# Fitting a nanobody to a DNA starvation/stationary phase protection protein

The surface this nanobody covers is made of helices and an adjoining loop on the DNA starvation/stationary phase protection protein from Mycoplasmatota.

Target sequence: MNQTIEALNRQVADFGVLYVKLHNYHWLVNGPQFYQLHMLFEKLYDETAERLDEIAERILQIGGVPLASLKEFLARTALLEARGNETPIEMINQTIYDFTTVNEGVRASLKTAQAEGDENTVDLLIGISRSLEKHLWMLGALEK

Starting nanobody (VHH, 112 residues): EVQLVESGGGLVQAGGSLRLSCVASGIILEKAYVAWYRQPPGNERDWVATIYGDLIRYADSVKGRFTVSRDNAKNTLYLQMNSLEPEDTATYYCWDAPDNIWGQGTLVTVSS

In silico complex, binder last:
Amino acid sequence: MNQTIEALNRQVADFGVLYVKLHNYHWLVNGPQFYQLHMLFEKLYDETAERLDEIAERILQIGGVPLASLKEFLARTALLEARGNETPIEMINQTIYDFTTVNEGVRASLKTAQAEGDENTVDLLIGISRSLEKHLWMLGALEK
Amino acid sequence: EVQLVESGGGLVQAGGSLRLSCVASGIILEKAYVAWYRQPPGNERDWVATIYGDLIRYADSVKGRFTVSRDNAKNTLYLQMNSLEPEDTATYYCWDAPDNIWGQGTLVTVSS
Repeated sequence: MNQTIEALNRQVADFGVLYVKLHNYHWLVNGPQFYQLHMLFEKLYDETAERLDEIAERILQIGGVPLASLKEFLARTALLEARGNETPIEMINQTIYDFTTVNEGVRASLKTAQAEGDENTVDLLIGISRSLEKHLWMLGALEK
Repeated sequence: EVQLVESGGGLVQAGGSLRLSCVASGIILEKAYVAWYRQPPGNERDWVATIYGDLIRYADSVKGRFTVSRDNAKNTLYLQMNSLEPEDTATYYCWDAPDNIWGQGTLVTVSS
């Protein structure tokens, strides 16, 4: 359980930073795809908030304490923050890069939970990974 | 075809230094989102550092000891590792996020 708690806190940090990053894109995107991307980034940060809550609450359920401050998120996350001047194509590419990075972390945490026999955490993480992979496919099609 | 080739690993005593290289072909590293990861023996891969343009970010466990740099003319990413500790023992990989491409890895062993 201790290794699973530590592993899940990386996802808490990643989703916490991603939430703010997707808001940055939602607010700042412009150009001919504005309507589509503005709504897309909102849908994505809403889902990100849901995933953050699910993982943080799972940590509590297995006796841990989730990271819960911006300082802790930034200290643990593998993600870069938004620059604040990305073009729309850069925002799309950054979202692809970030979702790929987060999914790599989710799959590593899945293996940790498996090794500790925590099947309920494994089930949660499979669902999250499947959702991230669906978004990556859709974002990849949008980039083309 | 995107390829990443790491080199520079080896055996070093605690407190020592190594410089790893990641030579890329098929992508332009100056414009790429690239990361260093490491996999300690018997464990999962851990994130070490990411570079994208002018932005560089380090894991807390290596801040102040490791430095990432890029030579755009040689299309090569470097990881300078100082003040090495036995817990830094791992296979080090560079990773190209857009293509989800890993290099073959280079082994770093830090002895006490």

Every structure and binding outcome here comes from computation rather than measurement. Residues are numbered sequentially along each chain, not by an antibody scheme. Each design is made from, and compared with, the best one so far, called the parent. CDR1, CDR2 and CDR3 are the binder's variable loops.

## CDR2 and CDR1

Assuming the R57Y design were built, would it beat the starting nanobody at binding the target?

Prediction: Probably not; it would fall short. Neither arginine nor tyrosine at this CDR2 position gives a reliably placed binder, so contacts cannot explain the difference. The starting design remains the parent.

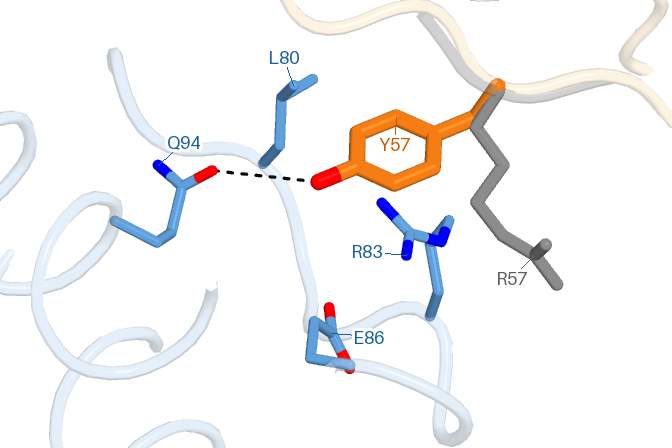
R57Y near target L80, R83, E86 and Q94, with the old binder laid onto the new pose, the old side chain gray, the new one orange and target residues blue. Here and below, any dashes link polar atoms that lie close in one sampled model; some don't hold up in repeat predictions, and the text doesn't count them.

Would Y33Q be considered an affinity-maturing substitution?

Prediction: Yes, it matures the modelled affinity. The binder now settles into a credible position, with Q33 in CDR1 resting against target L80 and Y97 and hydrogen bonding to target Q94. A slimmer, flexible amide may suit this partly polar spot better than an aromatic ring. Y33Q is carried forward.

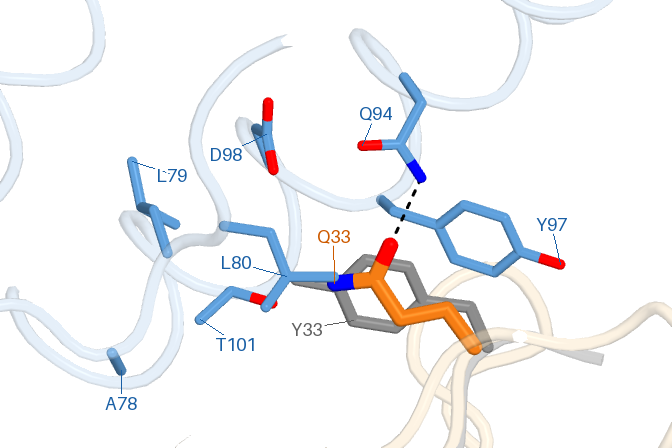
Y33Q among target residues including L80, Q94 and Y97.

## The helix face and the neighbouring loop

How, does the P98L design fare against the target compared with the parent?

Prediction: It fares far worse. The parent's P98, in CDR3, lies against target Y97, whereas the leucine design has no dependable placement. Leucine is also nonpolar, so hydrophobicity alone seems insufficient here.

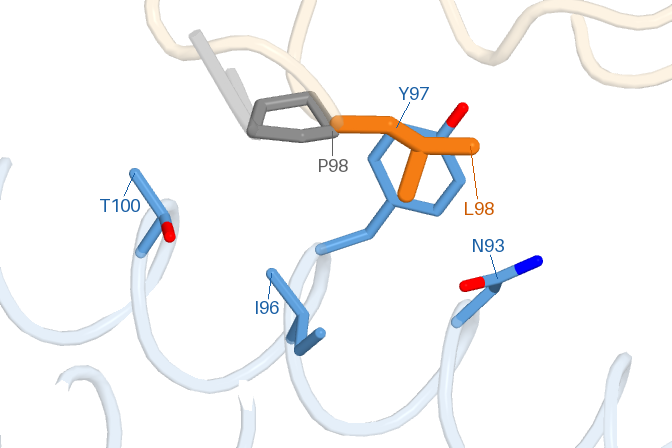
P98L laid onto the parent's pose, beside target N93, I96, Y97 and T100.

Is the W95R design a weaker or stronger partner for the target?

Prediction: Much weaker, it appears. W95 in CDR3 spreads its ring across target T100, T101 and E104; with arginine, the binder's position becomes uncertain. A flexible, charged chain probably cannot replace that broad surface, even with a glutamate nearby.

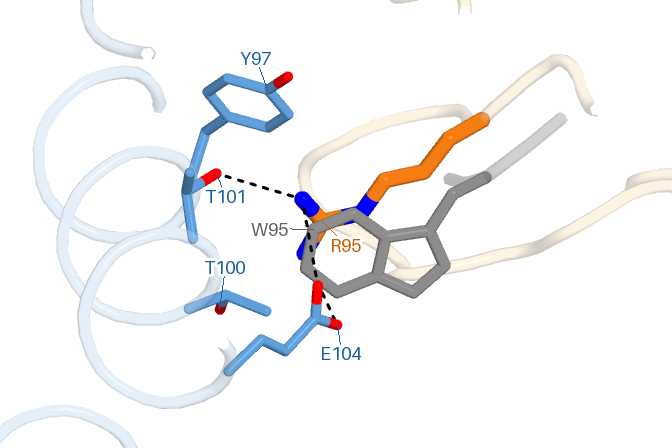
W95R with target Y97, T100, T101 and E104.

If the R57V design were built, would it bind better than the parent?

Prediction: Probably not; it would fall short. Binder R57 hydrogen bonds to the backbone of target L74, T77 and L79, where a helix runs into the loop, and leans on target L80. Valine's short side chain cannot donate such bonds, which may be why the design finds no clear footing.

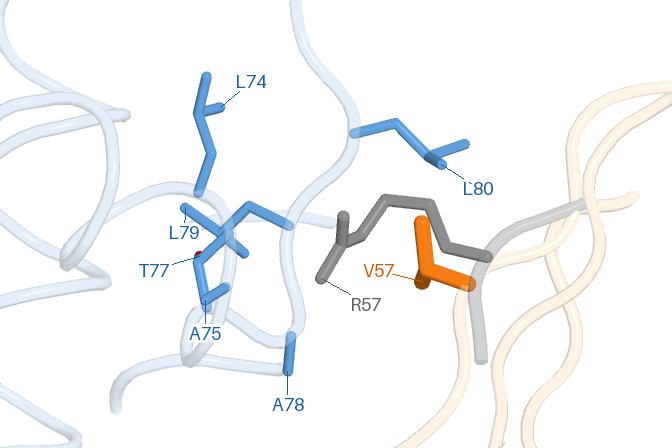
R57V beside target L74, A75 and T77 through L80.

Would P98K count as an affinity-maturing substitution?

Prediction: Yes, computed affinity improves greatly. Lysine keeps proline's contact with target Y97 and adds a hydrogen bond to target N93 and a salt bridge to target E143. Binder N100 also comes to rest on target T100. Given leucine's result, the likely advantage is a charged tip on a stem that can still pack. The parent now carries Y33Q+P98K.

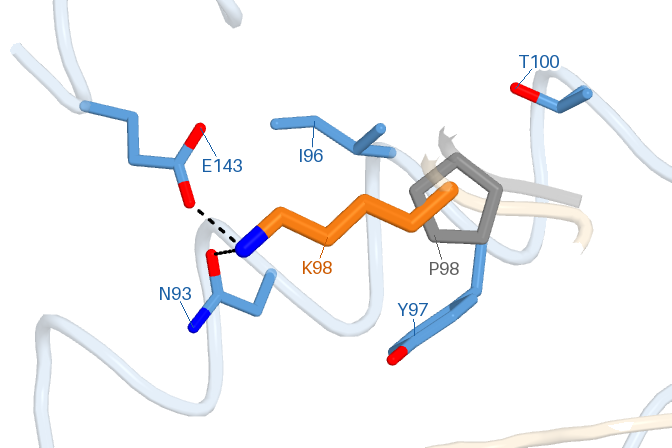
P98K with target N93, I96, Y97, T100 and E143.

## CDR2 along the target loop

How does the R57M design fare compared with this parent?

Prediction: It fares far worse. Here binder R57 bonds to the backbone of target L74 and T77 and lies against target T77 and L80. With methionine, no trustworthy arrangement emerges. Its side chain is long and flexible but has no hydrogen bond donor, suggesting that reach alone is inadequate.

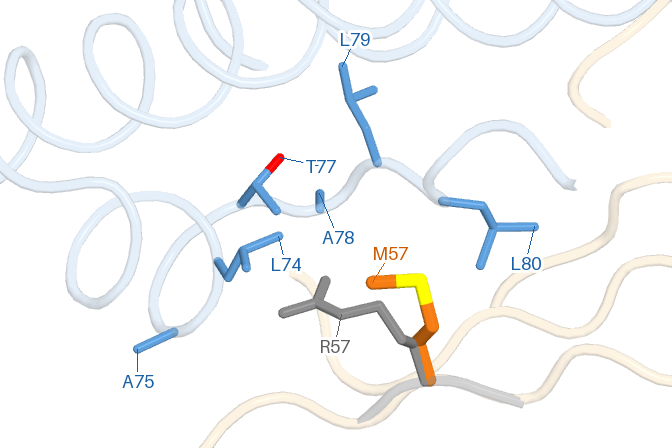
R57M laid onto the parent's pose, near target L74, T77 and L80.

Is the R57H design a weaker or stronger partner?

Prediction: Far weaker, it appears. Histidine retains the backbone bond to target T77, but loses the bond to target L74 and arginine's packing. Binder D60 gains contact with target A75, without making up the difference. The ring can donate a hydrogen bond, yet is probably too short to span this site.

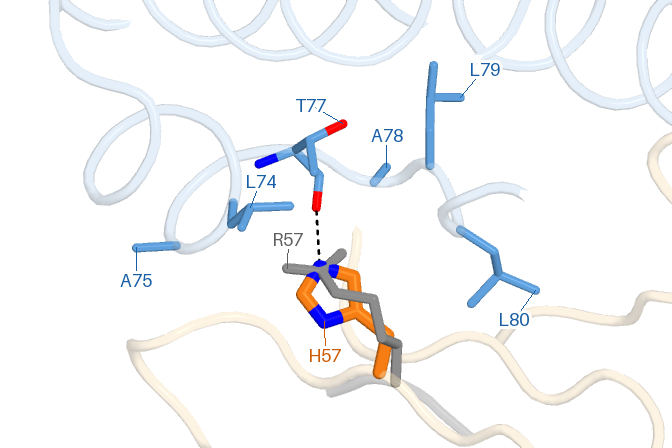
R57H alongside target L74, A75, T77 and L80.

Assuming the G53Y design were made, would it outbind the parent?

Prediction: Probably not; they would be about even. G53 in CDR2 only grazes target R83, while tyrosine lies against it and hydrogen bonds to target E90. Meanwhile, binder K98 loses its bond to target N93, so gain and loss may cancel. The parent keeps glycine.

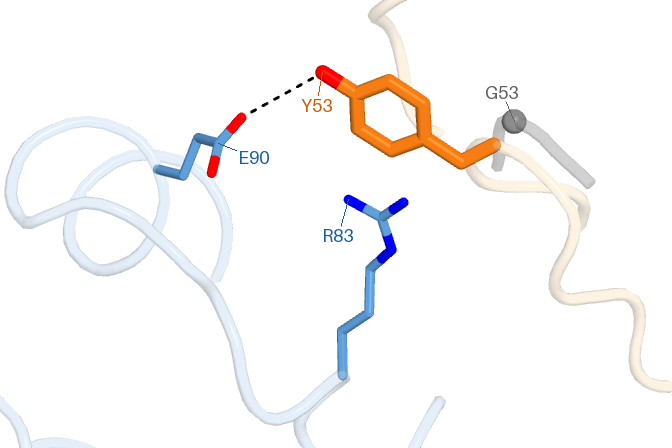
G53Y with target R83 and E90.

Would Y52L be considered affinity-maturing?

Prediction: No, expected affinity stays roughly flat. Y52 in CDR2 touches target L80 and Q94; leucine keeps only the L80 contact. The ring's contact with Q94 therefore seems to add little. Tyrosine stays in the parent.

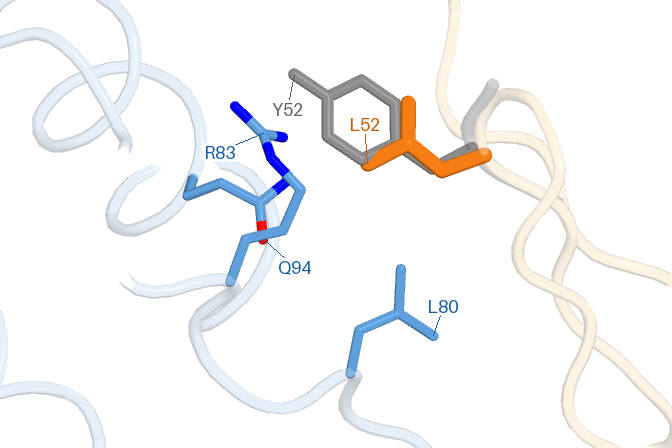
Y52L with target L80, R83 and Q94.

## CDR1 and CDR3 on the helix

Briefly, how does the Q33M design fare relative to the parent?

Prediction: It fares worse. Binder Q33 contacts target L80 and Y97, hydrogen bonds to target Q94, and bonds to Y97 through its own backbone. Methionine retains only the packing against Y97, and binder K98 loses its bond to target N93. The two side chains are similar in size, which points to the amide as the useful feature.

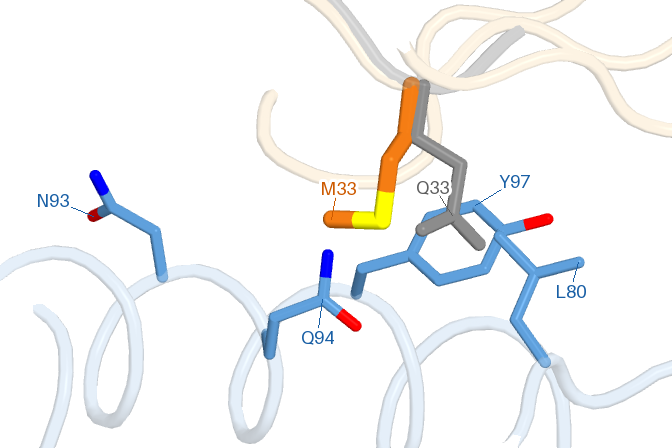
Q33M with target L80, N93, Q94 and Y97.

Is the N100D design a weaker or stronger partner for the target?

Prediction: Weaker, it appears. Both asparagine and aspartate at this CDR3 position rest on target T100, so the contacts do not explain the drop. Their shapes are nearly identical, leaving the added negative charge as a plausible cause.

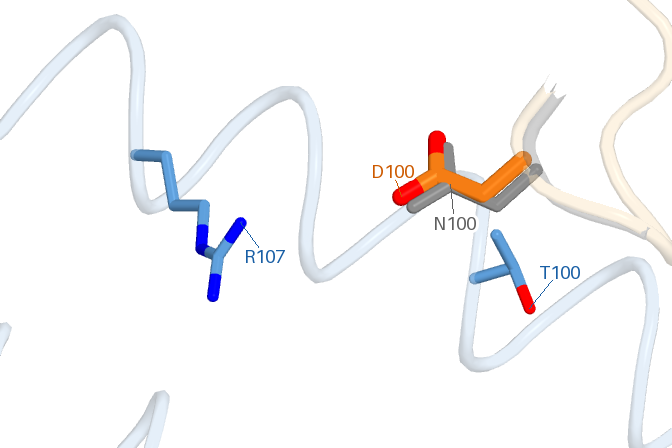
N100D with target T100 and R107.

If built, would the A97V design beat the parent at binding?

Prediction: Most likely, yes. Like alanine, valine at this CDR3 position sits against target Y97 and T100, and its larger, branched side chain may fill the space more snugly. Elsewhere, binder D60 gains contact with target A75, and binder K98 gives up its bond to target N93, so that bond seems dispensable. The parent becomes Y33Q+A97V+P98K.

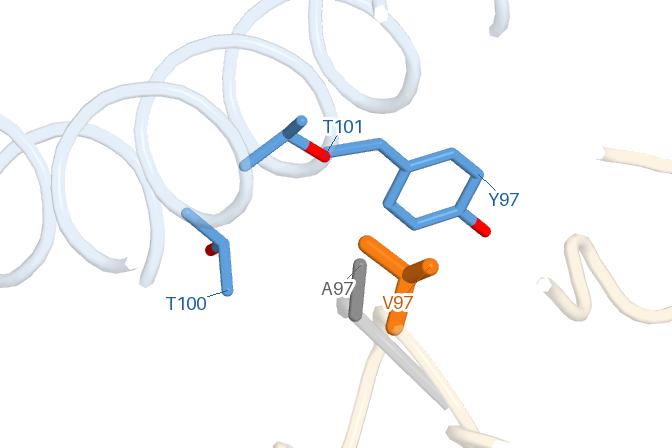
A97V with target Y97, T100 and T101.

## Across the loop and helix

Would Y52R qualify as an affinity-maturing substitution?

Prediction: Yes, it matures the computed affinity. Tyrosine touches target L80, Q94 and Y97. Arginine instead engages the target loop, lying along L80 and R83 and hydrogen bonding to the backbone of E81. Leucine's side chain cannot make that bond, which may explain its neutral result.

The whole binder also shifts. Its Q33 trades target Y97 for L80, its Y37 trades target E104 for T100, its A35 meets target Y97, and its E44 leaves target A108. Some of the benefit may come from this reseating. Y52R joins the parent.

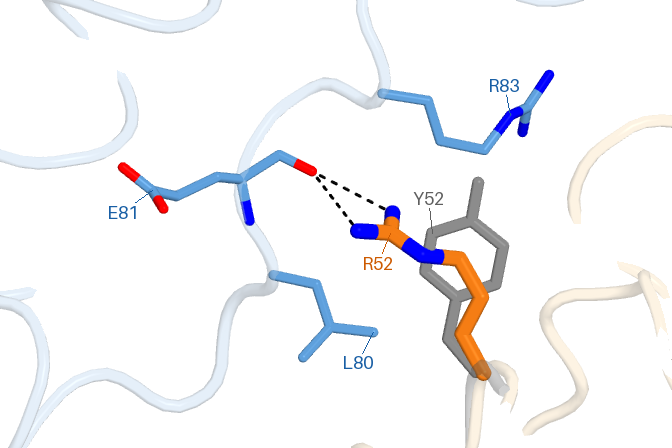
Y52R near target L80, E81 and R83, with the old binder laid onto the new pose.

How does the N100E design fare against the target compared with this parent?

Prediction: It fares far worse. Binder N100 now touches target N93, whereas glutamate meets target T100 and the binder shifts again. Its Q33 returns from target L80 to Y97, while its A35 and Y37 lose their packing against target Y97 and T100, respectively. Together with N100D, this suggests that negative charge is unwelcome here.

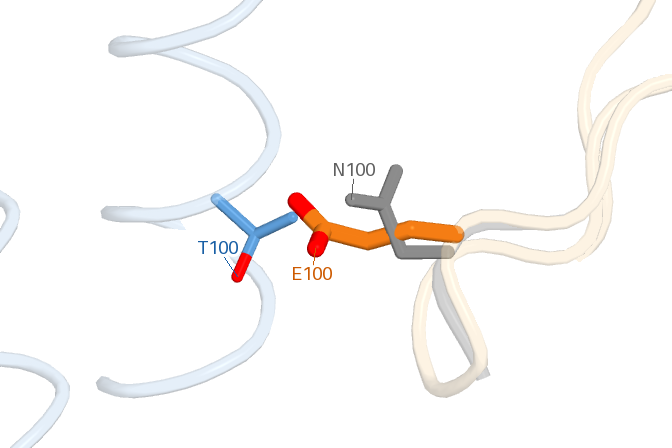
N100E near target T100, with the old binder laid onto the new pose.

Does R57L make a weaker or stronger partner?

Prediction: Much weaker, it appears. In this parent, binder R57 bonds to the backbone of target L74 and rests on target L80. The leucine design cannot be placed with any assurance. Leucine could in principle supply nonpolar contact, so the missing hydrogen bond donor is a likely problem.

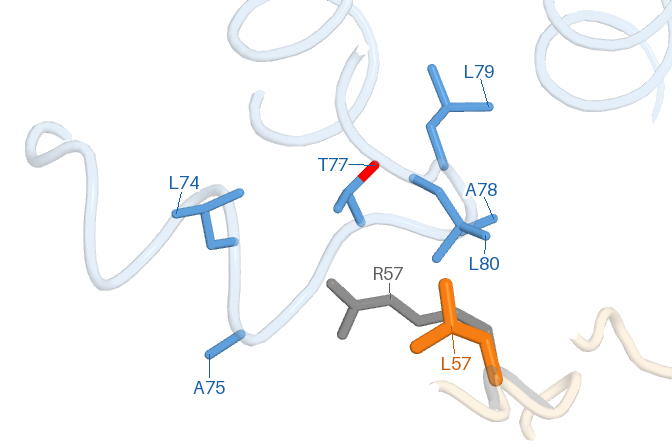
R57L laid onto the parent's pose, beside target L74, T77 and L80.

Assuming the R57D design were built, would it bind better than the parent?

Prediction: Probably not; it would fall far short. Arginine's hold on target L74 and L80 gives way to an uncertain placement. Aspartate is short and negative, presumably a poor match for backbone carbonyl oxygens that need a donor. The parent stands.

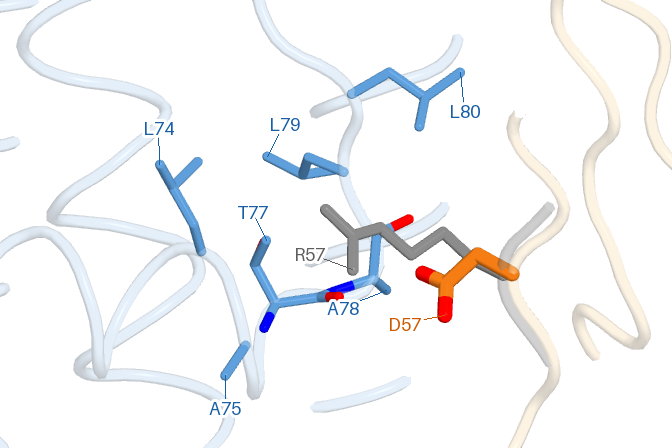
R57D laid onto the parent's pose, with target L74, A75 and T77 through L80.

## The whole interface

The best design overall is Y33Q+Y52R+A97V+P98K. It is predicted to bind far better than the start, and its interface is modelled with confidence.

Final sequence: EVQLVESGGGLVQAGGSLRLSCVASGIILEKAQVAWYRQPPGNERDWVATIRGDLIRYADSVKGRFTVSRDNAKNTLYLQMNSLEPEDTATYYCWDVKDNIWGQGTLVTVSS

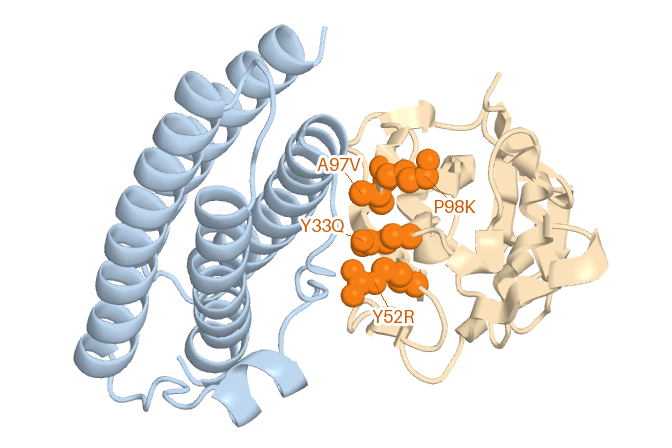
The final complex, with the target pale blue, the binder pale orange and side chains that differ from the start shown as orange spheres.

Along the target loop and the helix end before it, the predictions favor long hydrogen bond donors. Binder R52 and R57 reach the backbone of target E81 and L74, respectively, and join binder Q33, T50 and L55 around target L80. At binder position 33, they favor an amide that can bond to target Q94.

On the helix face, the predictions favor nonpolar packing around target Y97, supplied by the binder's broad W95, compact V97 and small A35. Lysine is preferred at binder position 98, although its partners change: in the final model it touches target E90 and bonds through its backbone to target N93. Neutral asparagine is preferred at binder position 100.

The binder's framework also takes part, though no substitution tests it. Its Y37 and W47 hydrogen bond to target T101 and Y97, and its E44 and D60 form salt bridges with target R107 and R76, respectively. Its D46 sits near the like-charged target E104, a possible liability.

The predictions argue against replacing binder R57, putting an acid at binder position 100, or using tyrosine or methionine at 33, arginine at 95 or leucine at 98. They also caution against judging by added contacts alone, since G53Y makes new ones with no expected gain in affinity.